Designing a minibinder for YosQ

The target is YosQ, a putative HNH homing endonuclease from the SPbeta prophage of Bacillus subtilis.

Target sequence: MIRKEVEEAPWWITETGVIISKKLKKPRKTFITPHGYEMIGYTHPKKGTQNYLVHRLVAKYFIYDIPKGMFVNHIDGNKLNNHVRNLEIVTPKENTLHAMKIGLMSGQPGESNSMSKLTNMEATNLIYDLIAGMNNVEAGEKYSLHPRYVSLIRHKRRWKTLWDRIERSTTIA

Starting binder, 81 residues: SRVSPEEAVASAVEQGLPEEGLRIAQAIARTRLVRAAGLAESPEERAELDRKIERLDELFERAGRTGNGDELQRFARENFQ

Here is the predicted structure of the unmutated complex.
Amino acid sequence: MIRKEVEEAPWWITETGVIISKKLKKPRKTFITPHGYEMIGYTHPKKGTQNYLVHRLVAKYFIYDIPKGMFVNHIDGNKLNNHVRNLEIVTPKENTLHAMKIGLMSGQPGESNSMSKLTNMEATNLIYDLIAGMNNVEAGEKYSLHPRYVSLIRHKRRWKTLWDRIERSTTIA
Amino acid sequence: SRVSPEEAVASAVEQGLPEEGLRIAQAIARTRLVRAAGLAESPEERAELDRKIERLDELFERAGRTGNGDELQRFARENFQ
């Protein structure tokens, strides 16, 4: 059985949701919240008592670090079945994930659709134009983008990794 | 109603690979592969799925670092029908 060290406390955690004290080398006692979730606490020297949901710990260490605002769902509906194969990381609402998808795929004329349709080639050309001094209105006209979206790119709120790569390339030259 | 890994990756690529979008897409994609690995019927199948998870993680890291999501999107298309 695979066990992993966790950051939250001196514990190992298993894929089945068993939490083992590293000090005592024994399984830790858990308790059930009023909403039916398995929970475990640890008293830290400086932070005091912190409580952790077992299903979120299993997902964090055996699936992926849970993005802020996402939930961990029990596939079979049994909140005490914390085996990793019964867990999935999901968004809080279909509308939130759907809205992100729709913002990229919207067919509405003259609106946000052009904000999301840059290819890597087009984004590269845009960034070079910005470096060369093109303003947001000019770039918006050239690339069929809203000037506000160009501003997001200029301030590295979009395409940050590409910006950093291009800056490294142009700095050498 | 659930977003497929391929859709989540496509969304992140279309948004220009924002950090939050990549993390969301990776969580969705890893959920599928980790579940498949946990249901593997043989050590060989489990090892293959573990290698796919490692490749997935590498492609997400590369996409975030380079700003190029083409390999990641191809991988998602091939592995998440």
């Amino acid at each position: 059985m695979i066990r992993k060290e966790v950051e939250e406390a001196p514990w190992w955690i298993t894929e089945t949701g068993v939490i083992i004290s590293k000090k005592l080398k024994k399984p830790r006692k858990t308790f059930i919240t009023p909403h039916g979730y398995e929970m475990i606490g640890y008293t830290h020297p400086k932070k005091g008592t912190q409580n952790y949901l077992v299903h979120r710990l299993v997902a964090k260490y055996f699936i992926y670090d849970i993005p802020k605002g996402m939930f961990v769902n029990h596939i079979d509906g049994n909140k005490l079945n914390n085996h990793v194969r019964n867990l999935e990381i999901v968004t809080p609402k279909e509308n939130t994930l759907h809205a992100m998808k729709i913002g990229l795929m919207s067919g509405q004329p003259g609106e946000s659709n052009s904000m999301s349709k840059l290819t890597n080639m087009e984004a590269t050309n845009l960034i070079y134009d910005l470096i060369a001094g093109m303003n947001n209105v000019e770039a918006g006209e050239k690339y069929s983008l809203h000037p506000r979206y160009v501003s997001l790119i200029r301030h590295k709120r979009r395409w940050k990794t590409l910006w950093d790569r291009i800056e490294r390339s142009t700095t050498i030259a | 109603s659930r977003v497929s890994p391929e859709e989540a990756v496509a969304s992140a690529v279309e948004q220009g690979l924002p950090e939050e979008g990549l993390r969301i897409a990776q969580a969705i994609a890893r959920t599928r592969l980790v579940r498949a690995a946990g249901l593997a019927e043989s050590p060989e199948e489990r090892a293959e799925l573990d290698r796919k998870i490692e490749r997935l993680d590498e492609l997400f890291e590369r996409a975030g670092r380079t700003g190029n999501g083409d390999e990641l999107q191809r991988f998602a298309r091939e592995n998440f029908q």

The site mixes nonpolar and aromatic target residues (Ile63, Tyr64, Pro67, Met70, Ile89) with charged ones (Glu15, Arg85, Glu88), and the binder lays its second helix across them. Every structure and effect on binding here is a prediction model's estimate, presumably sensible but never measured. Each variant is compared with the template, the best design so far.

1. Q: What does Arg23→Lys in helix 2 do? A: The variant ranks about level and is not kept. Arginine forms a salt bridge with target Asp65, whereas lysine only grazes target Tyr64 and Pro67. The bridge therefore seems dispensable.

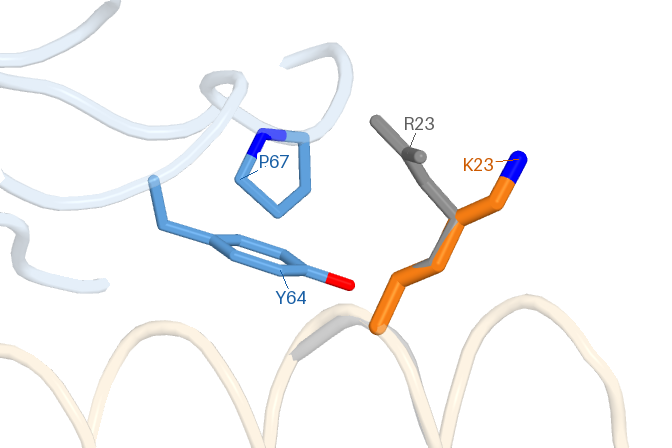
Arg23→Lys with target Tyr64 and Pro67, the old binder overlaid on the new pose (old side chain gray, new orange, target blue). These views use one predicted model apiece and draw its polar contacts as dashes; only those that persist from model to model count as bonds in the text.

2. Q: How do Ser11→Phe in helix 1 and Gly64→Ala in helix 3 fare together? A: They rank lower and are dropped. Ser11 brushes target Met100 and binder Gly64 has no consistent partner, while the variant cannot be placed reliably. Neither substitution can be blamed alone.

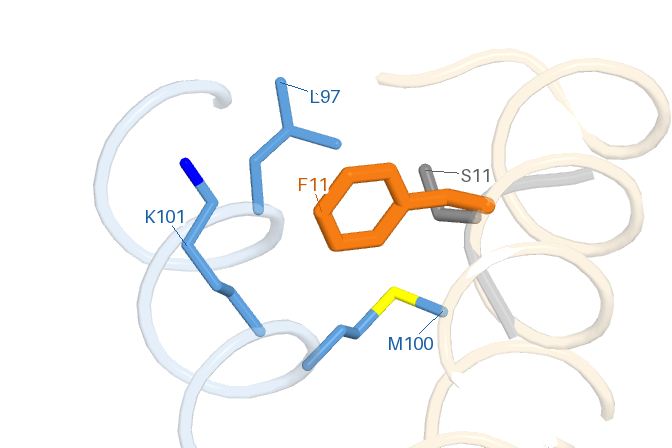
Ser11→Phe in overlay, with target Leu97, Met100 and Lys101.

3. Q: What follows from Gln15→Val in helix 1? A: The rank hardly moves, so the template stays. Glutamine skims target Leu104, while the nonpolar valine rests against target Met100 and Lys101. The binder shifts and gains contacts at its N-terminus, but its Arg23 loses target Asp65 and its Arg30 stops packing against target Ile63. These changes may cancel.

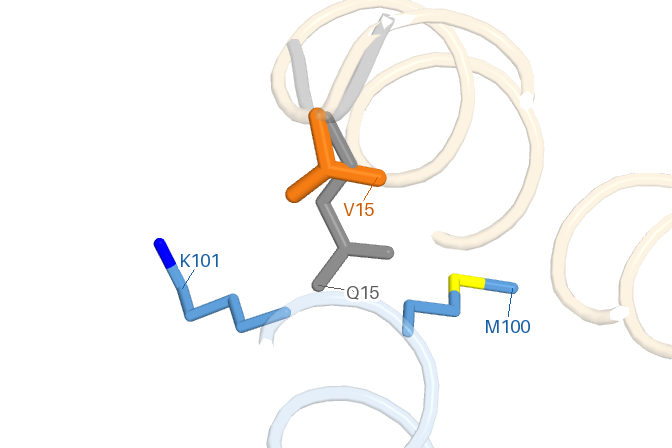
Gln15→Val in overlay, with target Met100 and Lys101.

4. Q: What about Ser1→Arg in the N-terminal loop? A: It is a near tie and is set aside. Serine has no lasting contact, and arginine only just reaches target Glu94 and Leu97, probably too loosely to matter. The pose shifts, and binder Arg23 loses its salt bridge.

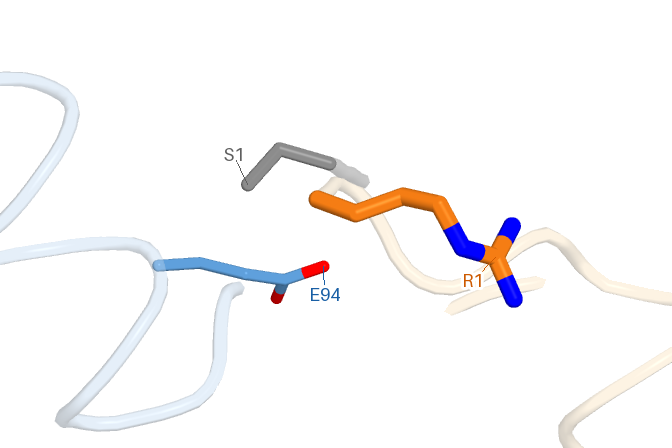
Ser1→Arg with target Glu94.

5. Q: How does Gly38→His in helix 2 compare? A: It brings a large predicted gain and becomes the template. Glycine, lacking a side chain, scarcely meets target Arg85. In a shifted pose, histidine hydrogen-bonds to target Glu15 and lies against both it and target Val84. A compact ring that donates a hydrogen bond plausibly suits this partly acidic, partly nonpolar patch.

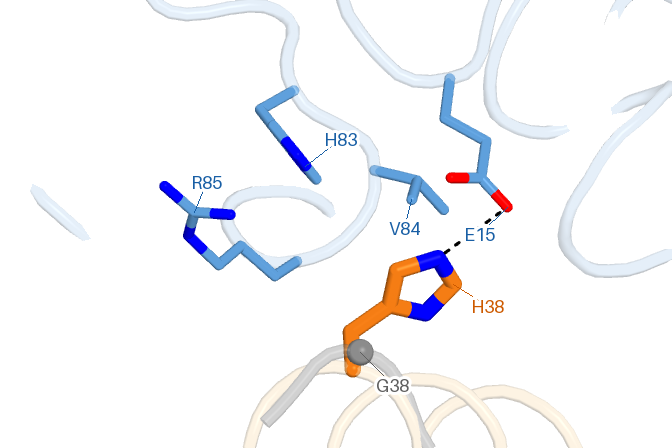
Gly38→His with target Glu15, His83, Val84 and Arg85.

6. Q: What is the effect of Val3→Trp in the N-terminal loop? A: The rank is essentially unchanged, and valine stays. Unlike valine, which has no steady partner, tryptophan covers target Leu104 and Met105. As the binder moves, its Ser1 gains hydrogen bonds to target Thr91 and Pro92, but its Arg2 and Arg23 lose their salt bridges, perhaps an even trade.

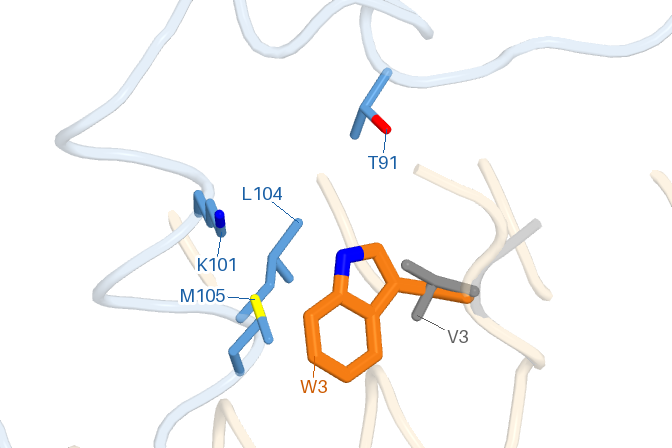
Val3→Trp in overlay, with target Thr91, Lys101, Leu104 and Met105.

7. Q: What happens with Gln26→Arg and Thr31→Ser, both in helix 2? A: The pair ranks higher and is carried forward. Arg26 still leans on target Tyr64, though without glutamine's hydrogen bond. Ser31, like threonine, sits against target Glu88 and hydrogen-bonds to the backbone of target Ile89. The pose shifts, parting binder Arg23 from target Asp65 and binder Ala27 from target Met70. These contacts do not explain the gain, and this variant cannot separate the substitutions.

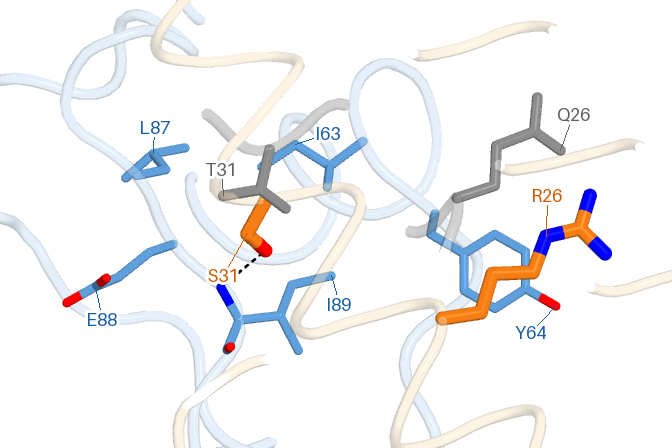
Thr31→Ser and Gln26→Arg with target Ile63, Tyr64, Leu87, Glu88 and Ile89.

8. Q: How does His38→Gly fare on this template? A: It is a predicted loss, so histidine remains. The hydrogen bond to target Glu15 and the packing against target Glu15, Val84 and Arg85 give way to a faint touch on that arginine. Binder Arg30 and Arg35 also lose packing, and new N-terminal contacts apparently cannot compensate.

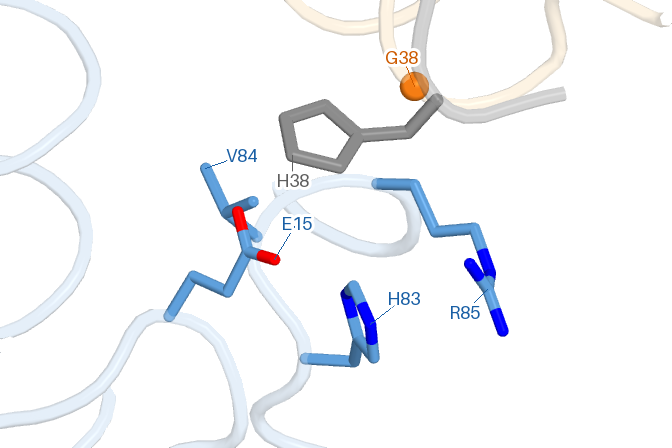
His38→Gly with target Glu15, His83, Val84 and Arg85.

9. Q: What does Ile24→Met in helix 2 do? A: It gives a predicted gain and joins the template. Isoleucine contacts target Pro67, Met70 and Met100, and methionine keeps only Pro67 and Met70. Its flexible, unbranched chain may fit this nonpolar patch more comfortably, but the contacts alone do not account for the result.

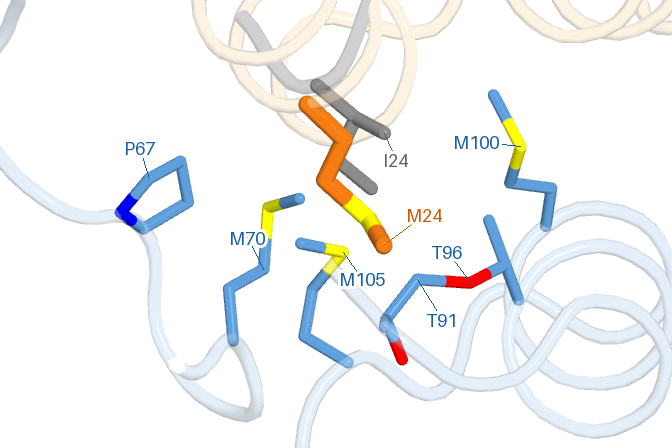
Ile24→Met with target Pro67, Met70, Thr91, Thr96, Met100 and Met105.

10. Q: What comes of combining Arg26→Leu and His38→Tyr in helix 2? A: The variant ranks lower and is discarded. Leucine keeps arginine's contact with target Tyr64. Tyrosine lies against target Glu15, His83 and Val84, but lacks histidine's hydrogen bond to Glu15 and its contact with target Arg85. That may outweigh new contacts at the binder's N-terminus, although leucine could share the blame.

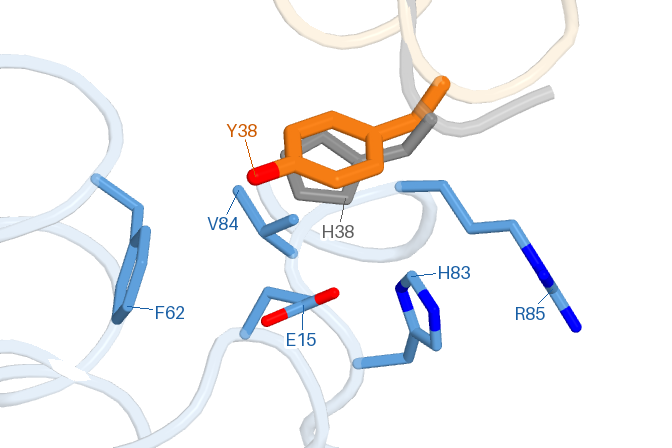
His38→Tyr with target Glu15, Phe62, His83, Val84 and Arg85.

11. Q: And His38→Lys on its own? A: The predicted loss is large, and the template stands. Histidine's hold on target Glu15, Val84 and Arg85 is replaced by no dependable pose. Lysine could in principle pair with glutamate, so positive charge seems a poor substitute for the ring's shape and bonding geometry.

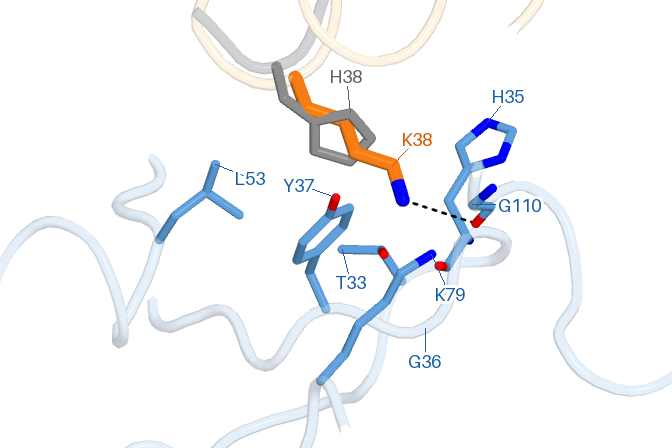
His38→Lys in overlay, with target Thr33, His35, Gly36, Tyr37, Leu53, Lys79 and Gly110.

12. Q: How does Val34→Glu in helix 2 compare? A: It ranks far lower and is rejected. Valine nestles against target Ile63, while with glutamate the binder's placement becomes uncertain. A likely reason is the cost of burying a charge against a hydrophobic side chain.

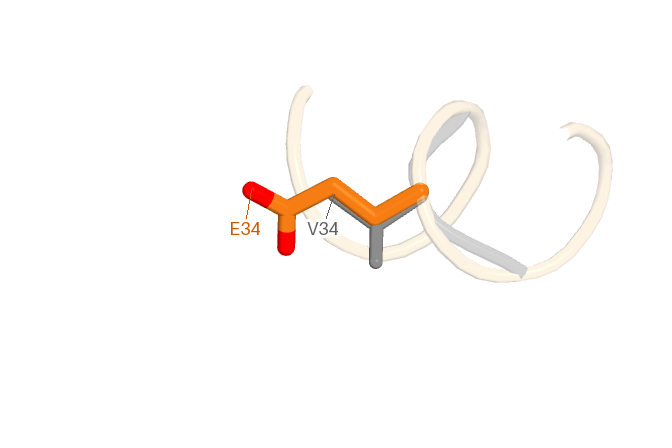
Val34→Glu in overlay, with no target residue drawn.

13. Q: What follows from Arg35→Val in helix 2? A: A predicted loss results, so arginine stays. Both side chains contact target Ile75 and Arg85, but only arginine hydrogen-bonds to the backbone of the latter. The binder also shifts, losing its Arg2 salt bridge to target Glu88 and its Val34 contact with target Ile63. The hydrogen bond may help hold the helix in place.

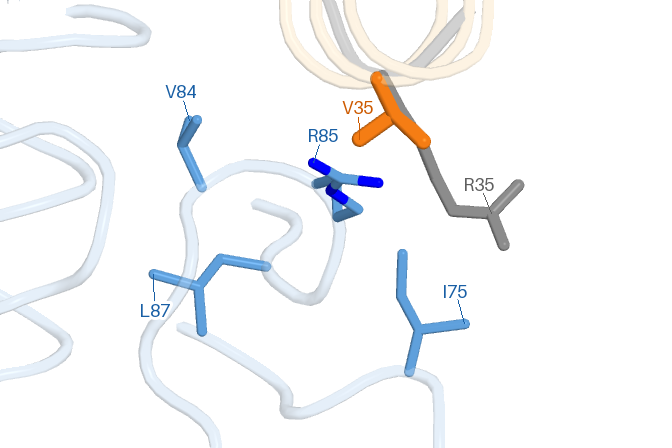
Arg35→Val in overlay, with target Ile75, Val84, Arg85 and Leu87.

14. Q: What about Leu39→Asp in helix 2? A: It ranks lower and is not adopted. Leucine only skims target Arg85, whereas aspartate forms a salt bridge with it, and some packing appears elsewhere. However, binder Arg35 loses its hydrogen bond to that residue's backbone. The new bridge may be worth less than the lost bond.

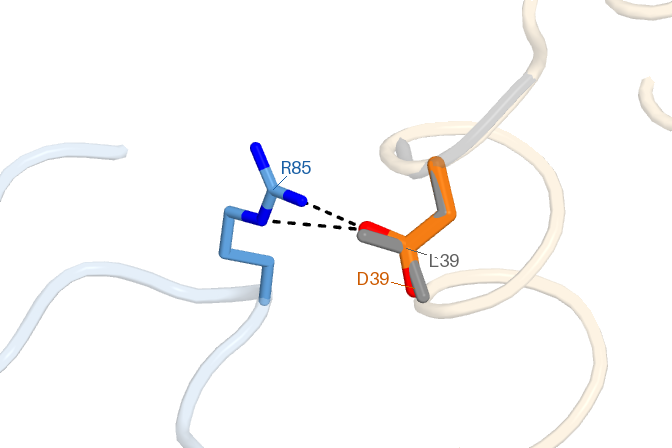
Leu39→Asp in overlay, with target Arg85.

15. Q: What is the effect of Arg26→Gln in helix 2? A: The rank is about the same, and the template keeps arginine. Both residues rest on target Tyr64, and glutamine restores the hydrogen bond to it, while binder Val3, Glu20 and Met24 gain contacts. Because this reversal is neutral, Ser31 is the likelier source of the gain in variant 7.

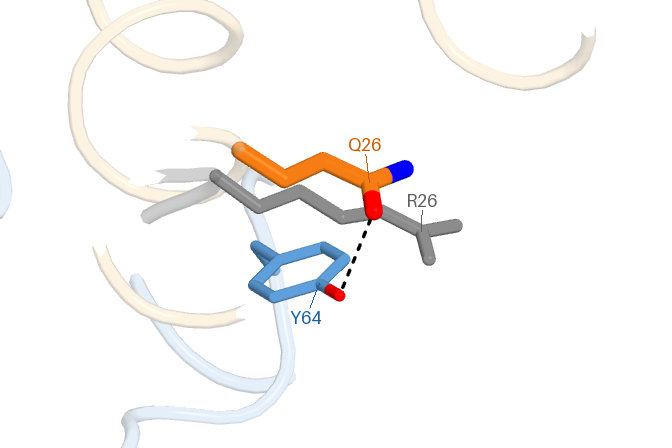
Arg26→Gln with target Tyr64.

The best design is variant 9, which carries Ile24→Met, Gln26→Arg, Thr31→Ser and Gly38→His. It ranks far higher than the start, and its interface is predicted with confidence.

Final sequence: SRVSPEEAVASAVEQGLPEEGLRMARAIARSRLVRAAHLAESPEERAELDRKIERLDELFERAGRTGNGDELQRFARENFQ

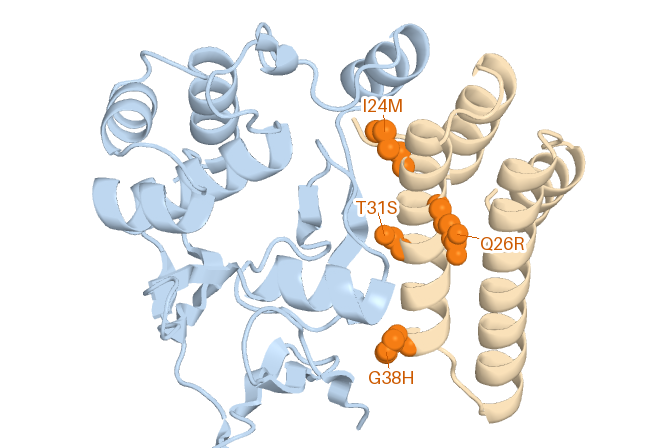
The final complex, with the target pale blue, the binder pale orange and the side chains that differ from the start as orange spheres.

The predictions favor an interface carried by helix 2. They most clearly prefer histidine at binder position 38, bonding to target Glu15 and lying against target Val84 and Arg85. They also favor nonpolar Val34 against target Ile63, flexible Met24 on target Pro67 and Met70, and side chains that hydrogen-bond to the target's backbone: Arg35 to Arg85 and, probably, the small Ser31 to Ile89. Binder position 26 accepts arginine or glutamine against target Tyr64.

The predictions disfavor glycine or lysine at binder position 38, glutamate at 34, and substitutions that cost binder Arg35 its hydrogen bond, even in exchange for a salt bridge. The single substitutions tried in the N-terminal loop and helix 1 add contacts without a predicted gain.